Refining a minibinder against lysozyme

The target was lysozyme, with this sequence: MSKIIQILTYEEGYKDRPYIDTEGYPTVACGIVIGPKDASLVNYQFTVPKTVGDIWMQKMLDDKIQLMNTRPSIVAALKQCNPARADVLYSMAYQLGVDGLAAFKNTLVMISNGHFDGAAEGMLSSLWARQTPQRAKRLAQVMRSGTYDAYQGVI

The starting design was this 88-residue minibinder: MDRDGYRVEFRFFGPDGRAYADLEANEPLTDDDLEELAADFREILENQEEAERVLRRIARKFGDKIRSIRIRFGRRSVVVRLPDLLRR

Here is the predicted structure of the unmutated complex.
Amino acid sequence: MSKIIQILTYEEGYKDRPYIDTEGYPTVACGIVIGPKDASLVNYQFTVPKTVGDIWMQKMLDDKIQLMNTRPSIVAALKQCNPARADVLYSMAYQLGVDGLAAFKNTLVMISNGHFDGAAEGMLSSLWARQTPQRAKRLAQVMRSGTYDAYQGVI
Amino acid sequence: MDRDGYRVEFRFFGPDGRAYADLEANEPLTDDDLEELAADFREILENQEEAERVLRRIARKFGDKIRSIRIRFGRRSVVVRLPDLLRR
């Protein structure tokens, strides 16, 4: 059973009111950009309750999954994934975009061949892992084991 | 720009700038330098597992000319200073 919404909530955090992210964009909920760079927050005075934000995040994820399904390398990898390993790919596509996930060429080939230990090593040998090392470590453990043990106690 | 530096931007993965690289250089880069760097950045952006190797290659070739590189995936960036790559 997929746990992607809990994983994304943990990894992205949840903010029920608009804020300016580290790149200067007005943002809300689980990292959703809502306006142009350098916009004034005075124009974004509202609250998104968590239950509404979860529905919004699920819709955005559904749209990303549709795009993932247009990429043969991602489709081939997903065919070899149980729900936990699929959630790794969904989380990466949410964070990096579908093109960003597709840039893990060797990782996706290894997954499509059932070589999950090698895939996890490929994930950890990336700029993504350098940028977000703890997130990458947790997701690589899920990829390696096919279980949610890396998230025990936190989701 | 208030300094002697030169900023060069490379856009990949589409017109919306979803994947993106830029650099700061100490001096103007030649057209040949820019073509080589564009190919190197494309390699990084298309194969994340090889990124450290390609960045070290850039540092060896351009370490005197380039101060730093920024690579963006989605809304996240990694900034790499070339002297740091040349340390072992």
């Amino acid at each position: 059973m997929s746990k992607i919404i809990q994983i994304l909530t943990y990894e992205e955090g949840y903010k029920d009111r608009p804020y300016i992210d580290t790149e200067g964009y007005p943002t809300v909920a689980c990292g959703i950009v809502i306006g142009p760079k350098d916009a004034s927050l005075v124009n974004y005075q509202f609250t998104v309750p968590k239950t509404v934000g979860d529905i919004w995040m699920q819709k955005m994820l559904d749209d990303k999954i549709q795009l993932m399904n247009t990429r043969p390398s991602i489709v081939a990898a997903l065919k070899q994934c149980n729900p936990a390993r699929a959630d790794v790919l969904y989380s990466m596509a949410y964070q990096l975009g579908v093109d960003g996930l597709a840039a893990f060429k060797n990782t996706l080939v290894m997954i499509s061949n059932g070589h999950f230990d090698g895939a996890a090593e490929g994930m950890l040998s990336s700029l993504w892992a350098r940028q977000t090392p703890q997130r990458a470590k947790r997701l690589a453990q899920v990829m390696r084991s096919g279980t949610y043990d890396a998230y025990q106690g936190v989701i | 720009m208030d300094r002697d530096g030169y900023r060069v931007e490379f856009r990949f993965f589409g017109p919306d700038g979803r994947a993106y690289a830029d650099l700061e250089a100490n001096e103007p880069l030649t057209d040949d330098d820019l073509e080589e760097l564009a190919a190197d950045f494309r390699e990084i952006l298309e194969n994340q597992e090889e990124a450290e190797r390609v960045l070290r290659r850039i540092a060896r070739k351009f370490g005197d000319k380039i101060r730093s590189i920024r690579i963006r995936f989605g809304r996240r960036s990694v900034v790499v200073r070339l002297p740091d790559l040349l340390r072992r």

All structures and outcomes described here were predicted by computation, and none was measured.

The first step swapped V80->I in the binder's fourth strand, and the design ranked about the same. Valine had only grazed the target's R130, and isoleucine grazed its L127 instead, so the extra methyl group apparently found little to press against. The starting design remained the running best.

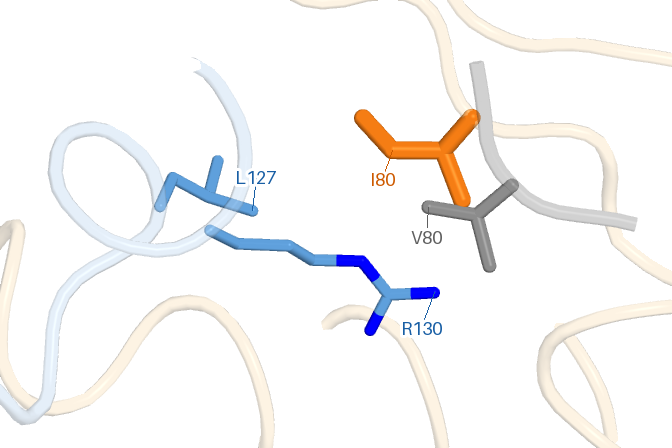
V80->I near target L127 and R130, with the old side chain in gray, the new one in orange and the target's residues in blue. In every panel, a dashed line is a polar contact in that particular model; the text counts only contacts that most of the models share.

Next came R75->Y, in a binder loop, which left predicted affinity essentially unchanged. Arginine had formed a salt bridge with target D21, whereas tyrosine rested against target Y94. The neighboring binder residue G74 gained a backbone hydrogen bond to target L96, while binder R76 lost its hold on target Q131. Gains and losses may have canceled, and the swap was not kept.

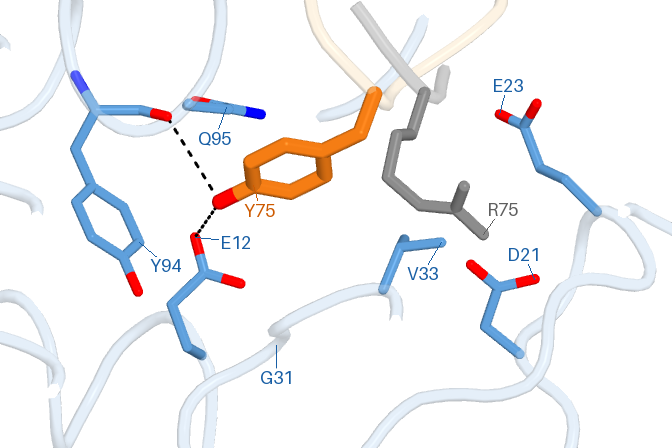
R75->Y among target residues including D21, Y94 and Q95.

The combination Q48->W + E49->W + R70->K was predicted to bind far more weakly and was discarded. Binder loop residues Q48 and E49 had both leaned on target F104, with Q48 hydrogen bonding to the target backbone at A103, L127 and W128, and E49 at N106 and T107. R70, in the binder's third strand, had only brushed target E23. The variant could not be placed reliably, so its contacts were unknown. Two bulky tryptophans probably could not reproduce that polar network, though no swap was tested alone.

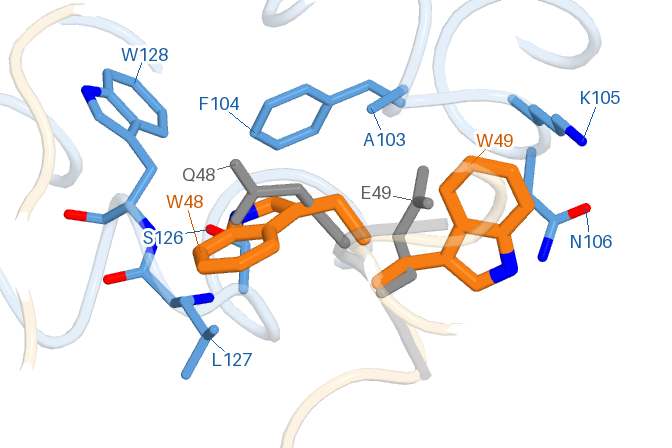
Q48->W and E49->W overlaid on the earlier pose, near target A103, F104, N106, L127 and W128.

With R76->K, in the fourth strand, the ranking hardly moved. Arginine had made a salt bridge with target E12 and contacted target Q131, but it also sat near the target's positively charged R135. Lysine made no lasting contact, and binder R75 lost its bridge to target D21. Relief from charge repulsion may have offset the losses, or these contacts may have counted for little. The running best kept its arginine.

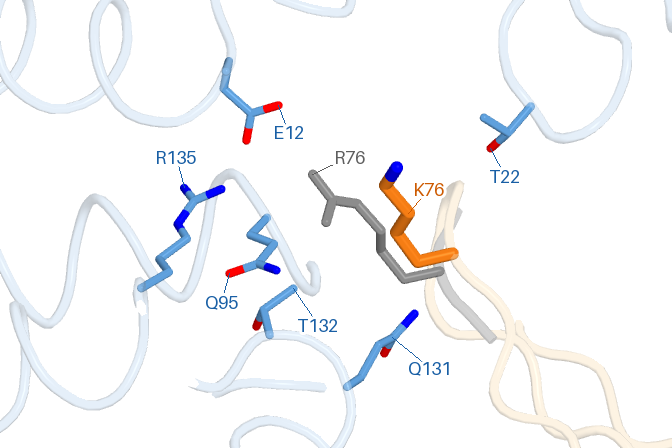
R76->K with target E12, Q131, T132 and R135.

Swapping R72->F in the third strand was expected to have little effect on affinity. Both side chains merely skimmed target E23, which suggested that the aromatic ring had no surface to bury itself against. The swap was left behind.

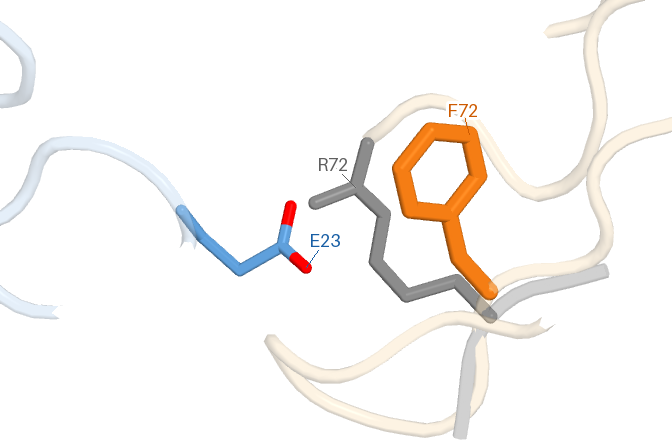
R72->F beside target E23.

E46->M, in the binder's first helix, ranked level with the running best. Glutamate and methionine each made only glancing contact with target A103 and K105. Replacing a charge with a hydrophobic chain seemed to matter little at this marginal site, and the change was not adopted.

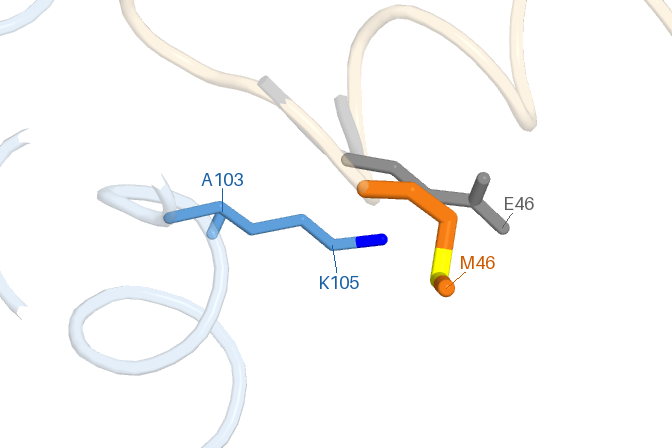
E46->M beside target A103 and K105.

The step E46->D + E50->D + A51->S was predicted to bind about as tightly as before. Binder D46 gained a backbone hydrogen bond to target K105, loop position 50 still had no stable partner, and serine at 51, in the second helix, lay against target L127 as alanine had. These conservative swaps were tolerated together, but none was carried forward.

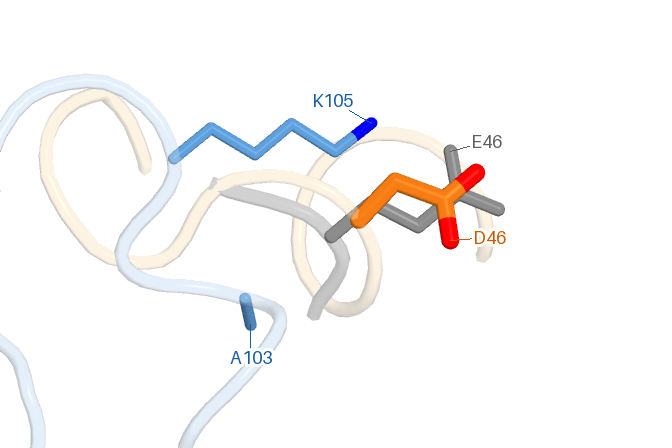
E46->D beside target A103 and K105.

E49->Q + A51->L + V78->H ranked far worse and was dropped. In the running best, binder E49 hydrogen bonded to target N106 and T107, A51 sat against target L127, and V78, in the fourth strand, met target Q131. No trustworthy binding arrangement emerged for the variant. Losing the charge at 49, crowding at 51 or adding a polar ring at 78 could each have been responsible.

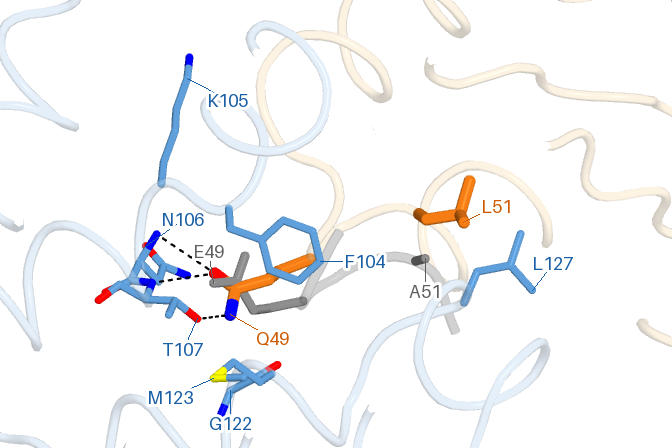
E49->Q and A51->L with target F104, N106, T107, G122 and L127.

Together, N47->A + I71->E + R76->A were expected to reduce affinity sharply. Binder loop residue N47 had scarcely reached target A103, whereas I71, in the third strand, lay against target L127, and R76 engaged target E12 and Q131. The variant's placement was too uncertain to yield contacts. Putting a carboxylate against a leucine is usually costly, making I71->E a plausible but unproven cause. The starting design was still the running best.

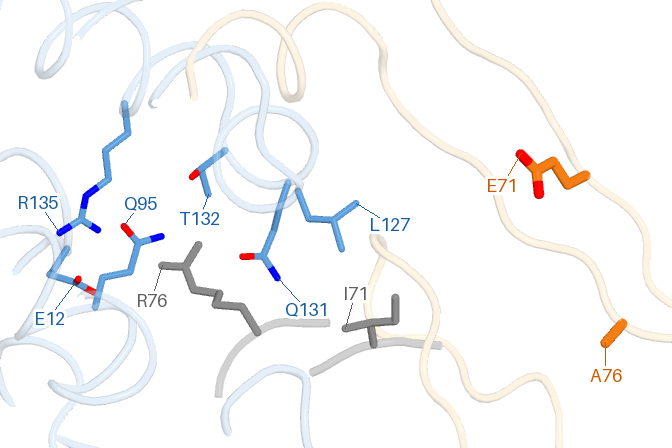
I71->E and R76->A overlaid on the earlier pose, near target E12, L127, Q131 and R135.

The step Q48->N + F73->M + V80->I was predicted to bind far more tightly, and all three swaps entered the running best. Asparagine, one methylene shorter than glutamine, preserved the contacts at 48 while adding a backbone-to-backbone hydrogen bond with target L127 and close contact with target A103 and L127. In the third strand, methionine retained phenylalanine's contact with target L127 and also reached target Q131. Binder I80 stayed on the fringe, near target R130. Since V80->I alone had been neutral, a closer fit at 48 or 73 was the likelier explanation, but their shares could not be separated.

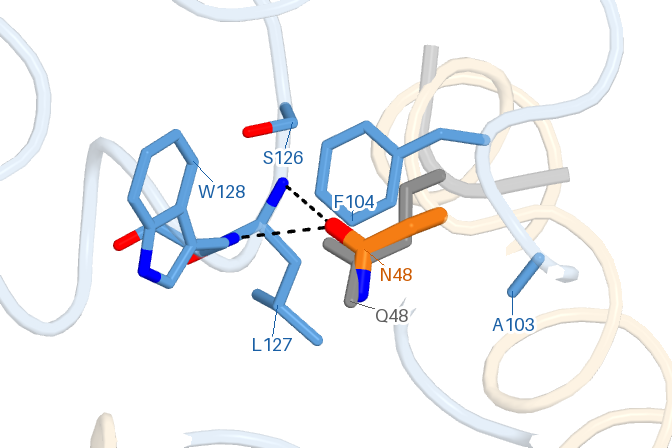
Q48->N with target A103, F104, S126, L127 and W128.

On this new background, I71->K + R72->N + S77->T ranked far worse and was set aside. These binder strand positions had each had a partner: I71 touched target L127, R72 lay on target Y25, and S77 hydrogen bonded to target E23. The prediction gave no dependable complex for the variant. Putting a charge at 71 had again coincided with a large loss, consistent with a need for a hydrophobic residue, although other swaps accompanied it both times.

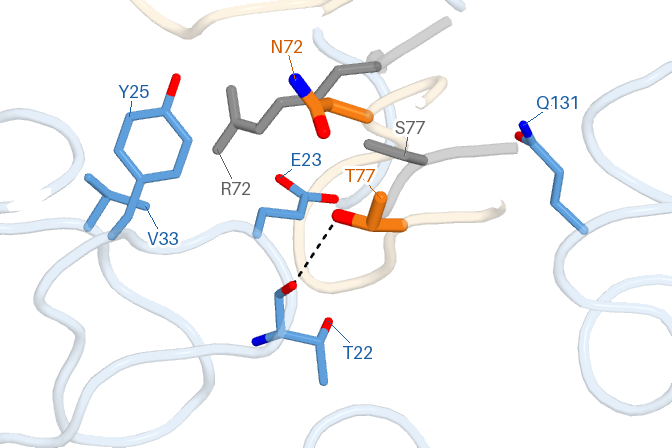
R72->N and S77->T with target T22, E23, Y25, V33 and Q131.

R75->Y was then tried on the current running best, where it was expected to reduce affinity. Here arginine formed a salt bridge with target E12 and rested on target G31, while tyrosine only brushed target E23 and Q95. Unlike in the earlier attempt, the ring did not settle against target Y94, which may explain why a once neutral swap now carried a cost. Arginine stayed.

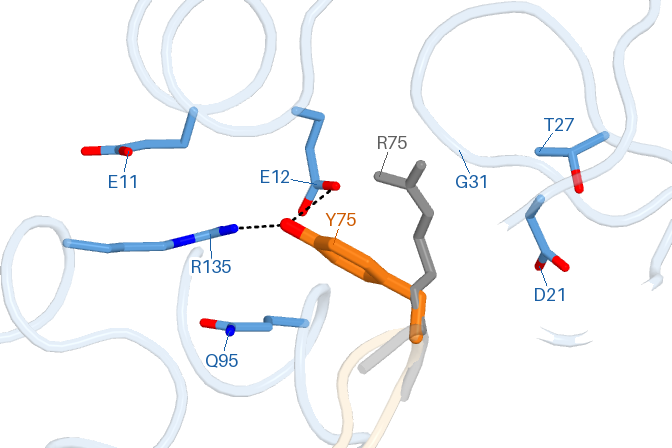
R75->Y among target residues including E12, D21, G31 and Q95.

The next step, D16->L + N48->G + S77->A, ranked far worse and left the running best unchanged. Binder loop residue D16, although close to the like charge of target D99, had lain against target L67, G97 and V98 and hydrogen bonded to the V98 backbone; leucine merely grazed target L96. Glycine at 48 retained only the backbone hydrogen bond with target L127, giving up target A103, F104 and W128. Alanine at 77 lost serine's hydrogen bonds to target E23. New contacts from binder E49, A51 and E52 apparently did not compensate, and the loss could not be pinned on any one swap.

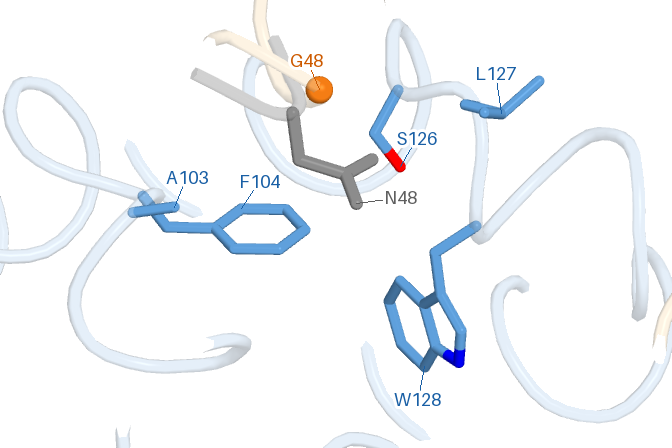
N48->G with target A103, F104, S126, L127 and W128.

L45->Y, in the first helix, was predicted to bind more weakly and was not kept. Leucine had been barely within reach of target A103, and tyrosine added only a faint touch on target L127. Contacts shifted elsewhere: binder N48 eased away from target A103, for example, while binder I44 gained contact with target L127. The larger ring may have disturbed the adjoining loop, but these mixed changes did not clearly explain the loss.

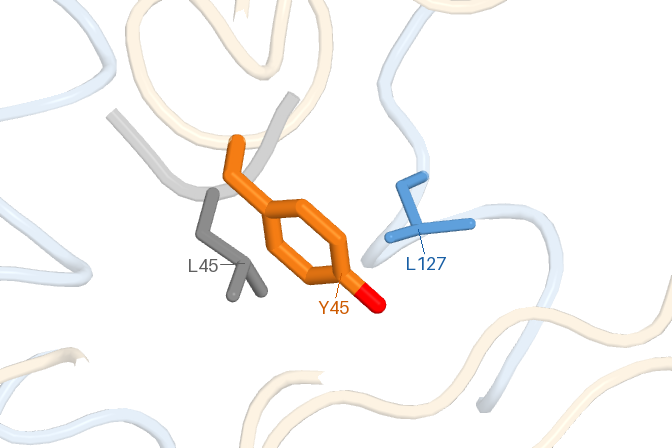
L45->Y beside target L127.

The single swap E49->D was expected to enhance affinity greatly, and it joined the running best. Aspartate kept the hydrogen bonds to the target's N106 and T107 backbone and T107 side chain, but lost the one to the K105 backbone. It nestled against target F104 and G122, where glutamate had lain against F104, N106 and T107. Nearby, binder I44 gained contact with target L127, E46 a backbone hydrogen bond to target K105, and E50 a hydrogen bond to target N106, although binder P15 and D16 lost contacts. A carboxylate suits backbone NH groups and a threonine hydroxyl, and holding it on a shorter side chain probably drew the surrounding loop closer.

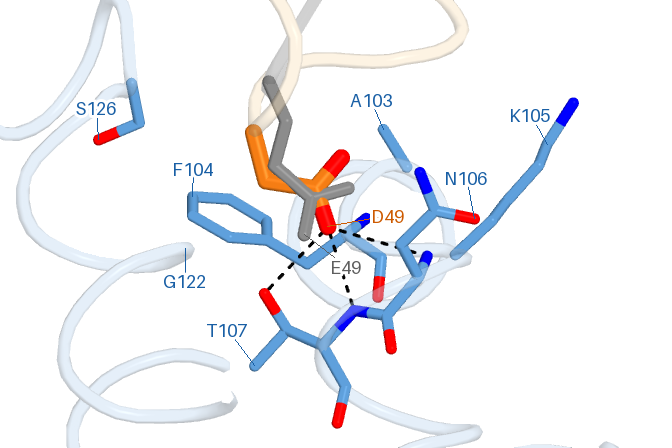
E49->D with target F104, K105, N106, T107 and G122.

M73->T ranked better and was carried forward. Methionine had spread across target L96, L127, W128 and Q131, whereas the small, polar threonine made a hydrogen bond to Q131. Binder I71 gained a backbone hydrogen bond to the same glutamine, and binder P15 settled against target D99 and A103, while binder L55 and R76 gave up some contacts. Satisfying the target's Q131 amide appeared to be worth more than methionine's broader packing.

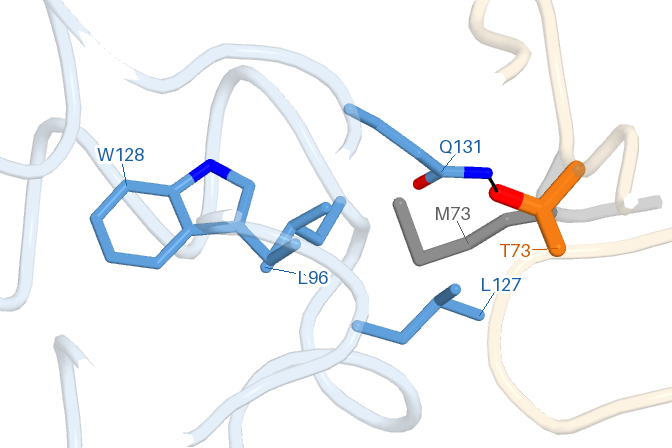
M73->T with target L96, L127, W128 and Q131.

D49->N + E52->K + L85->I was predicted to bind far more weakly and was rejected. Binder D49 had held target N106 and T107, and E52, in the second helix, had contacted target S125 and formed a salt bridge with target R130. L85, in the binder's third helix, had hardly met that arginine. The variant had no reliable bound position. Neutralizing 49 and putting a positive charge opposite target R130 were both plausible causes, but neither was isolated.

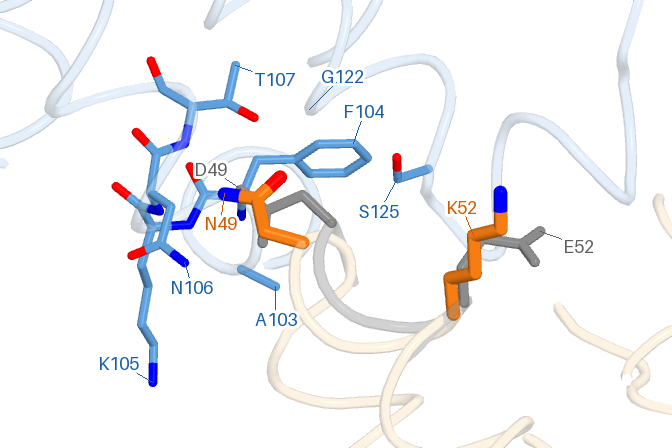
D49->N and E52->K overlaid on the earlier pose, near target F104, N106, T107 and S125.

The best design overall carried Q48->N + E49->D + F73->T + V80->I. It ranked far better than the start, with a confidently predicted interface. Its sequence was: MDRDGYRVEFRFFGPDGRAYADLEANEPLTDDDLEELAADFREILENNDEAERVLRRIARKFGDKIRSIRIRTGRRSVVIRLPDLLRR

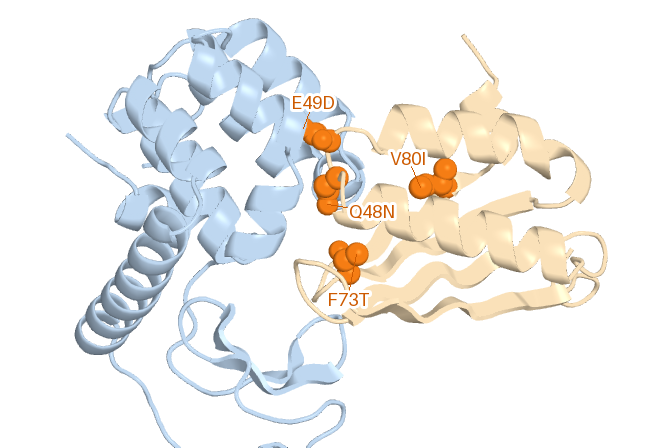
The final complex, with the target in pale blue, the binder in pale orange and the side chains that differ from the start as orange spheres.

Against this target, the predictions favored short polar side chains in the binder loop at 48 and 49. Aspartate at 49, bonded to target N106 and T107, had the clearest support, while asparagine at 48, bridging target A103, L127 and W128, arrived as part of a favorable combination. They also favored threonine at 73 to hydrogen bond with target Q131, and arginine at 75 to pair with an acidic target residue. The best design kept hydrophobic I44, A51 and I71 around target L127, and acidic E52 opposite target R130. Swaps at binder positions 46, 72 and 80 offered little on their own. The predictions disfavored tyrosine at 45 and, in the improved background, at 75. On the less direct evidence of combined swaps, they also argued against tryptophan or glycine at 48, losing the carboxylate at 49, reversing the charge at 52, and placing either charge at 71.